Target, a glycosyltransferase 2-like domain-containing protein from Sulfolobaceae: MVFISVIITAHDRKDYLMQAVDSVLNQTLPKTEYEVIVVKNFDEYTKELEKKGVKVIVTSDKELGKKIVLGAQEAKGDIISLLEDDDLFLPKKLEKIKKIFQKKR

Starting nanobody: EVQLVESGGGLVQAGGSLRLSCAASGSVSNYKMTGWYRQAPGKQRVVVASITGGGRIDYSNSVKGRFTISRDNAKNTVYLQMNSLKPEDTAVYYCWLIPADGLLYWGQGTQVTVSS

Predicted starting complex, target first:
Amino acid sequence: MVFISVIITAHDRKDYLMQAVDSVLNQTLPKTEYEVIVVKNFDEYTKELEKKGVKVIVTSDKELGKKIVLGAQEAKGDIISLLEDDDLFLPKKLEKIKKIFQKKR
Amino acid sequence: EVQLVESGGGLVQAGGSLRLSCAASGSVSNYKMTGWYRQAPGKQRVVVASITGGGRIDYSNSVKGRFTISRDNAKNTVYLQMNSLKPEDTAVYYCWLIPADGLLYWGQGTQVTVSS
Repeated sequence: MVFISVIITAHDRKDYLMQAVDSVLNQTLPKTEYEVIVVKNFDEYTKELEKKGVKVIVTSDKELGKKIVLGAQEAKGDIISLLEDDDLFLPKKLEKIKKIFQKKR
Repeated sequence: EVQLVESGGGLVQAGGSLRLSCAASGSVSNYKMTGWYRQAPGKQRVVVASITGGGRIDYSNSVKGRFTISRDNAKNTVYLQMNSLKPEDTAVYYCWLIPADGLLYWGQGTQVTVSS
């Protein structure tokens, strides 16, 4: 079974983060087949995200690459997909990723 | 679709040097980020070095001053020059790349063993 980790990185754009998170939480892929990890350099929204079942990493690192790596170190997925906080996933994004990687195996 | 193939690992004495190479196939000219991580038996992945599409380079503290990451864009190849190797550098080294599609790709890994 393919498990997907979605890493959402956030930097100072607090207003857009929740929309990005919601786009990942509203996927056609069953929630048992993926996890969501938010890596951000600010503490706002941590409790709200955790209430939604999202794993949150707060770091002093502002650099995108370090935030991606911090998320990847905690990721349990066979596949890691990145979403930046100013973007959105379409509802079938994770389902399509799963199908592509199942064909390779 | 991206495929990554590592090479250059092996057995080396402490204080020695190795150069790892990672050749990428597929459409990778507009990558977001690439780099190296390592994993020792029974331990979690540890990022060693990274380079962004814009050329920003970062290292973990354990390798600063000893390792150098570089990229040859014409060959779609990223390198890790490892100098002053220590036994604690022993691990399987994986290259990784995030192209514009946002997916993380990694290779098969290459074993580096540093004897005391």

The site on the target comprises a helix carrying Leu64 to Gln73, a strand running from Ile79 to Leu82, and a helical hydrophobic patch around Ile97, Ile100 and Phe101. Glu63, Lys66 and Glu84 add charge. At the start, the nanobody's CDR3 pairs with the strand through backbone hydrogen bonds, while CDR1 and CDR2 sit near the beginning of the first helix. Residues are numbered sequentially along each chain, not by an antibody scheme, and mutations are always in the nanobody. All structures and binding outcomes here are predictions, not laboratory measurements.

The first variant combines Met33 to Ala in CDR1 with Leu104 to Met in CDR3, and computed binding goes up. Ala33 gives up the methionine's contact with target Gly65. Met104, like the leucine, packs against target Ile80 and hydrogen bonds to it backbone to backbone. Elsewhere, nanobody Arg45 and Val47 gain hydrogen bonds while some packing is lost, so the benefit may come from a small resettling. Both mutations enter the working design.

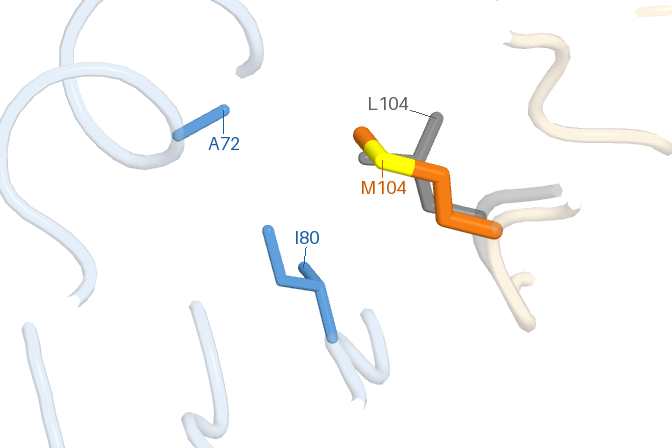
Leu104 to Met beside target Ala72 and Ile80, with the old side chain gray, the new one orange and target residues blue. These views use one predicted model apiece and draw its polar contacts as dashes; a bond that most other predictions lack is treated as absent in the text.

With Lys32 to Trp in CDR1 and Pro99 to Gly in CDR3, the modelled interaction gets weaker. Lys32 lies against target Ile68 and Leu82 and forms a salt bridge with Glu84, whereas tryptophan only rests on Glu84. Position 99 has no lasting contact either way, although glycine may loosen the loop. Neither mutation is kept.

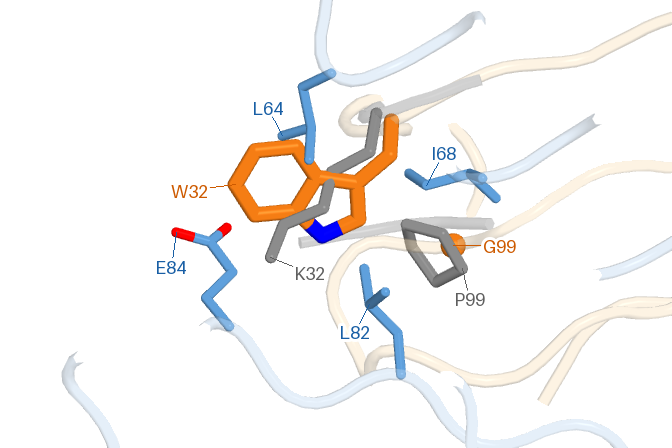
Lys32 to Trp and Pro99 to Gly, with target Leu64, Ile68, Leu82 and Glu84.

Lys32 to Thr, together with Trp96 to Leu in CDR3, is superior by the score. Thr32 trades the salt bridge for packing on target Leu64. Leu96 only grazes target Ala72, where the tryptophan leaned on Val69. The pose shifts, and framework Tyr37 now packs on target Ala72 and hydrogen bonds to the Val69 backbone. Smaller side chains may let the nanobody settle better against the helix. The pair carries forward.

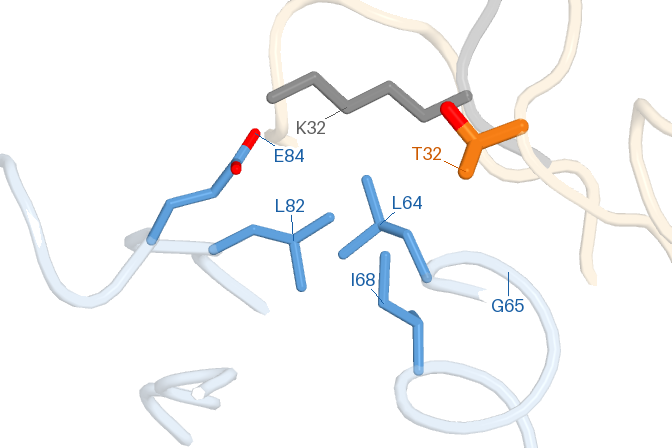
Lys32 to Thr, with target Leu64, Gly65, Ile68, Leu82 and Glu84.

Tyr105 to Phe, a single mutation in CDR3, has a positive predicted effect. The tyrosine touches target Ile79 and Phe101, and phenylalanine adds Ile100 and Lys104. The only chemical difference is a hydroxyl, which is probably a poor fit for this largely nonpolar patch. Phe105 joins the working design.

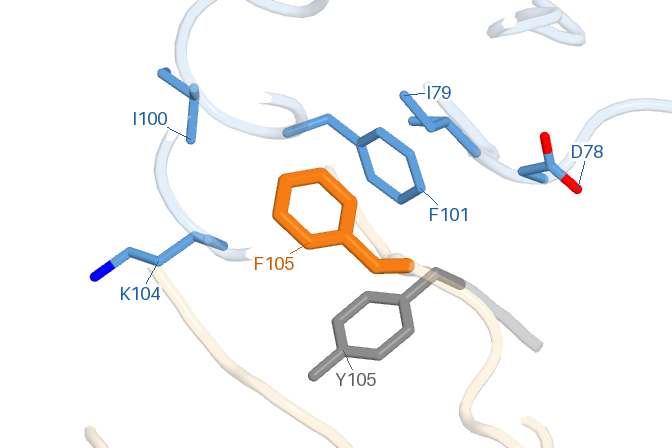
Tyr105 to Phe, with target Asp78, Ile79, Ile100, Phe101 and Lys104.

Thr32 to Leu plus Asp58 to Phe in CDR2 leaves computed binding about level. Leu32 keeps target Ile68 but loses Leu64, and Phe58 packs on target Lys66 in place of a salt bridge. Nanobody Arg56 gains a salt bridge with target Glu63, so gains and losses may cancel. The working design is unchanged.

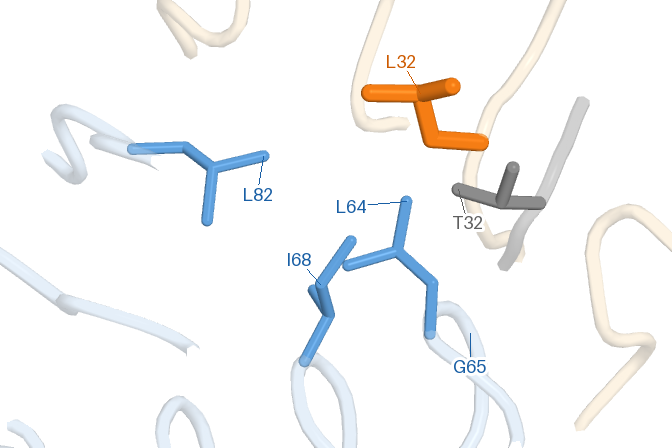
Thr32 to Leu, with target Leu64, Gly65, Ile68 and Leu82.

Met104 to Tyr makes little difference to the score. The backbone hydrogen bond with target Ile80 persists, and the ring adds packing on that residue to no clear benefit. This position appears to contribute mainly through its backbone. Met104 stays.

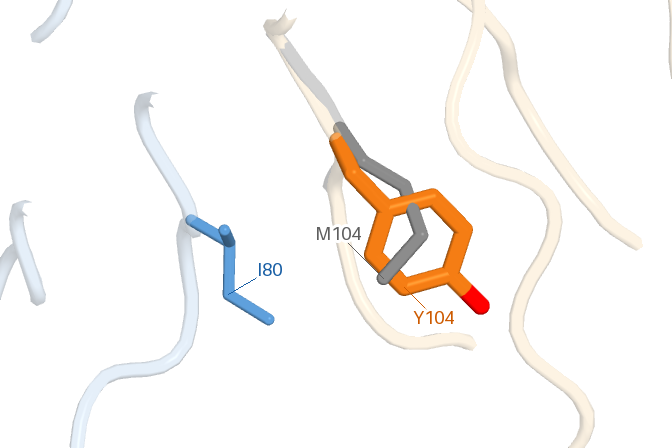
Met104 to Tyr beside target Ile80.

The variant with Gly54 to His in CDR2 and Gly102 to Val in CDR3 is expected to be a weaker binder. His54 packs on target Glu63 but loses the glycine's backbone hydrogen bond to it. Val102 loses the backbone pairing with target Leu82 and only brushes the strand. Either side chain could obstruct the close approach that glycine allows, and both glycines are retained.

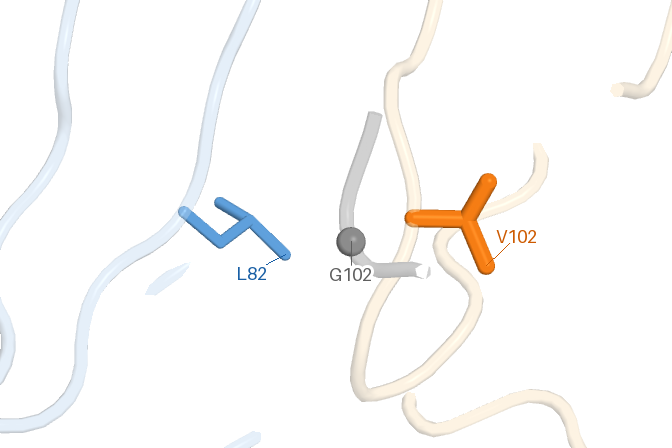
Gly102 to Val beside target Leu82.

For Gly53 to Ala in CDR2, the predicted effect is neutral. Both residues make only glancing contact with target Glu63. Nearby, nanobody Thr32 gains contact with target Gly65 as Thr52 loses it. The methyl group seems tolerated, but it is not adopted.

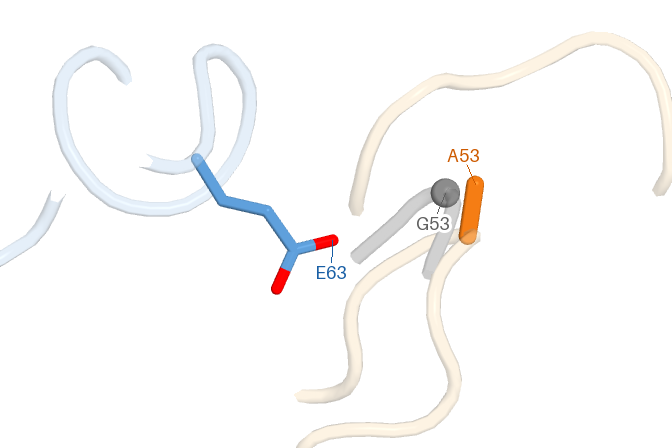
Gly53 to Ala beside target Glu63.

Ile98 to Leu in CDR3 is far inferior by the score. Isoleucine packs on target Leu82, but the leucine variant has no reliable pose from which to read contacts. The two residues differ only in branching, so shape may matter here. Ile98 remains.

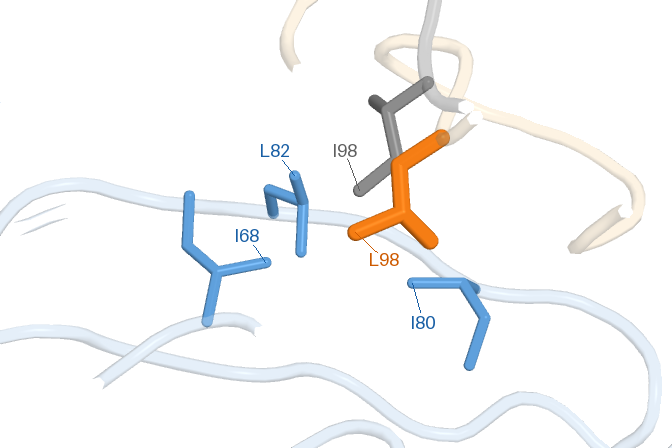
Ile98 to Leu, with target Ile68, Ile80 and Leu82.

When Ala33 to Asp accompanies Ile98 to Leu, computed binding goes down relative to the working design. Asp33 keeps target Gly65 but loses Ile68, and its charge finds no partner. Leu98 packs on target Ile68 and Leu82, so leucine can be accommodated. The contacts do not explain why the pair suffers less than Leu98 alone. Both mutations are dropped.

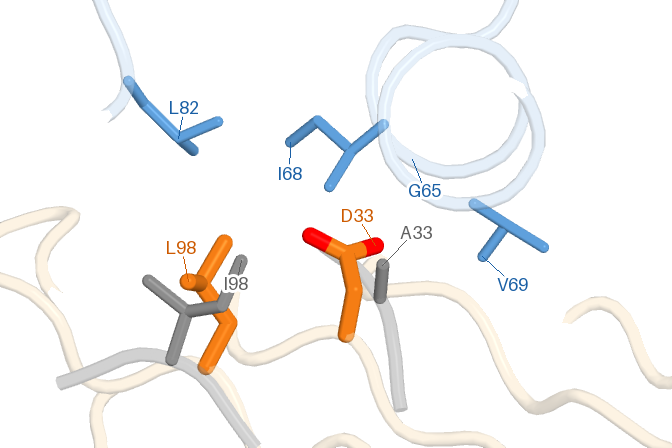
Ala33 to Asp and Ile98 to Leu, with target Gly65, Ile68, Val69 and Leu82.

Thr52 to Lys in CDR2 with Gly102 to Ser makes the modelled interaction much weaker, and no dependable pose emerges. In the working design, Thr52 hydrogen bonds to target Glu63 and fits against Gly65 and Lys66, while Gly102 pairs with target Leu82. A long, positive side chain beside target Lys66 could be the problem, as could crowding of the strand by serine. The variant is set aside.

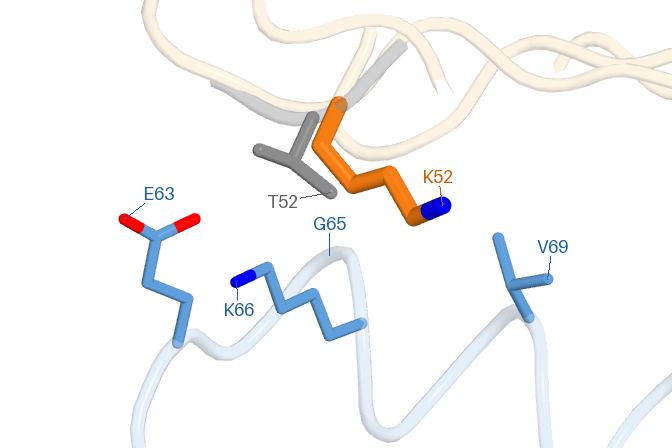
Thr52 to Lys, with target Glu63, Gly65, Lys66 and Val69.

Thr32 to Lys and Arg56 to Ser in CDR2 give a design expected to be a stronger binder. Lys32 leaves the threonine's contacts with target Leu64 and Ile68, packs on Leu82 and restores the Glu84 salt bridge. Arg56 has a salt bridge with target Asp61 but sits near the like charge of Lys66. Serine sheds both and hydrogen bonds to target Glu63. Either improvement in charge matching could account for the gain, and this becomes the working design.

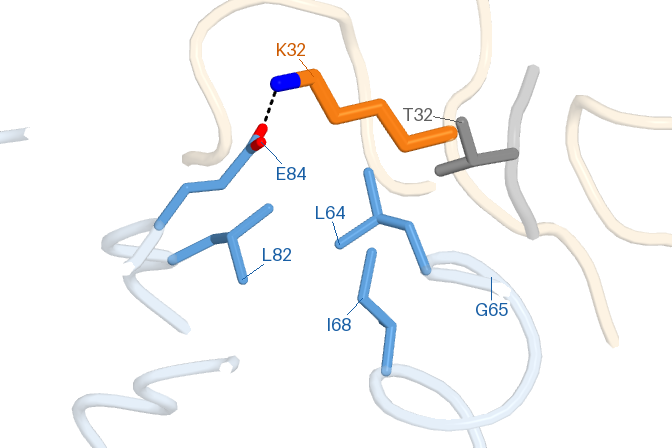
Thr32 to Lys, with target Leu64, Gly65, Ile68, Leu82 and Glu84.

Reverting both Leu96 to Trp and Phe105 to Tyr has a strongly negative predicted effect. Leu96 packs on target Ala72 and Phe105 covers the hydrophobic patch, but neither replacement holds any lasting contact. Nanobody Ala33 also comes off the helix. The bulky tryptophan may no longer fit, though its share of the loss is not isolated. Leu96 and Phe105 stay.

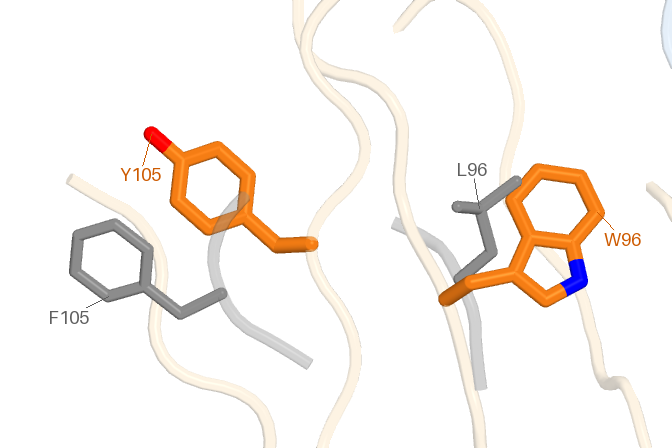
Phe105 to Tyr and Leu96 to Trp, with the old binder laid onto the new pose and no target residue near enough to draw.

Met104 to Leu with Phe105 to Tyr is inferior by the score. Leu104 keeps the backbone bond to target Ile80 and packs on it, but Tyr105 loses target Ile100 and Lys104. That mirrors the earlier single mutation at 105 and makes the hydroxyl the likelier cause. Neither reversion is kept.

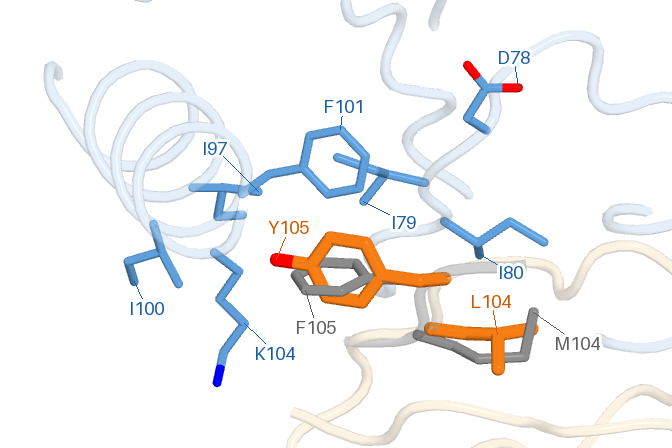
Phe105 to Tyr and Met104 to Leu, with target Asp78, Ile79, Ile80, Ile97, Ile100, Phe101 and Lys104.

With Ser50 to Glu in CDR2 and Met104 to Ile, computed binding goes down sharply. Glu50 keeps the serine's packing on target Val69 and adds a salt bridge with Lys66, while Ile104 still pairs with target Ile80. However, nanobody Ala33, Ser56 and Leu96 lose contacts with target Ile68, Glu63 and Ala72, respectively. The larger, charged residue at 50 may disturb the fit along the helix, though isoleucine could also contribute. The pair is discarded.

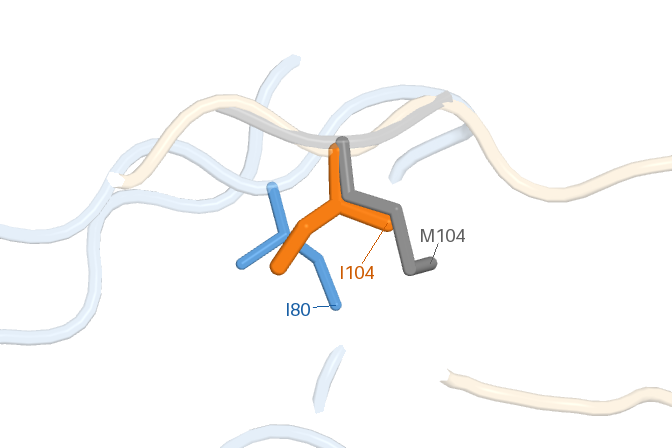
Met104 to Ile beside target Ile80.

Phe105 to Val leaves the modelled interaction about as strong as before. Of the phenylalanine's partners, valine keeps only target Phe101, which nanobody Glu1 now also touches. Being nonpolar therefore seems to matter more at 105 than covering the whole patch. Phe105 is retained.

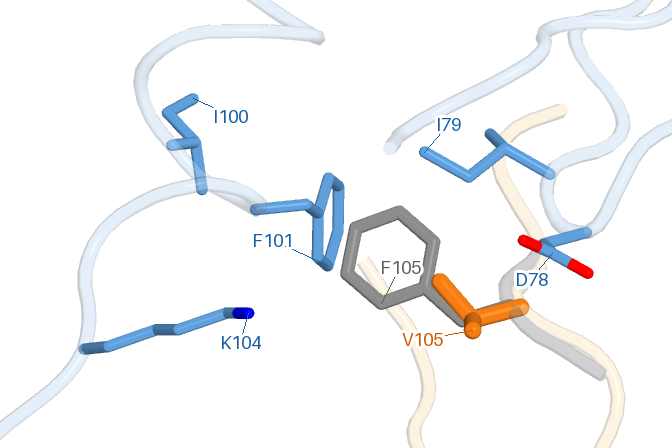
Phe105 to Val, with target Asp78, Ile79, Ile100, Phe101 and Lys104.

The best design carries Met33 to Ala, Arg56 to Ser, Trp96 to Leu, Leu104 to Met and Tyr105 to Phe, with position 32 back at lysine. It is far superior to the start by the score, and its interface is predicted with confidence.

Its sequence: EVQLVESGGGLVQAGGSLRLSCAASGSVSNYKATGWYRQAPGKQRVVVASITGGGSIDYSNSVKGRFTISRDNAKNTVYLQMNSLKPEDTAVYYCLLIPADGLMFWGQGTQVTVSS

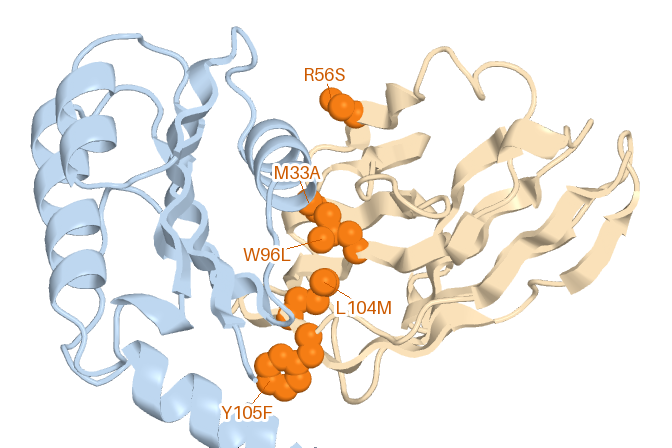
The whole final complex, with the target pale blue, the nanobody pale orange and side chains that differ from the start as orange spheres.

Against this target, the predictions favor a binder that pairs backbone to backbone with the strand, as nanobody Gly102, Met104 and Trp106 do with target Leu82, Ile80 and Asp78. Glycine is the safest choice at 102, while 104 accepts methionine or tyrosine. Beside this pairing, they favor isoleucine at 98 against target Ile68 and Ile80, and a nonpolar residue at 105, phenylalanine or valine, facing target Phe101.

Along the helix, the favored nanobody side chains are modest in size: Ala33, Ser50 and Leu96, with framework Tyr37 reaching target Val69 and Ala72. Thr52, Gly54 and Ser56 supply hydrogen bonds to target Glu63, while Lys32 and Asp58 complement target Glu84 and Lys66.

The clearest things to avoid, each supported by a single mutation, are leucine at 98 and tyrosine at 105. Paired mutations also argue, less firmly, against tryptophan at 32 or 96, added charge at 33, 50 or 52, and replacing the glycines at 54 and 102.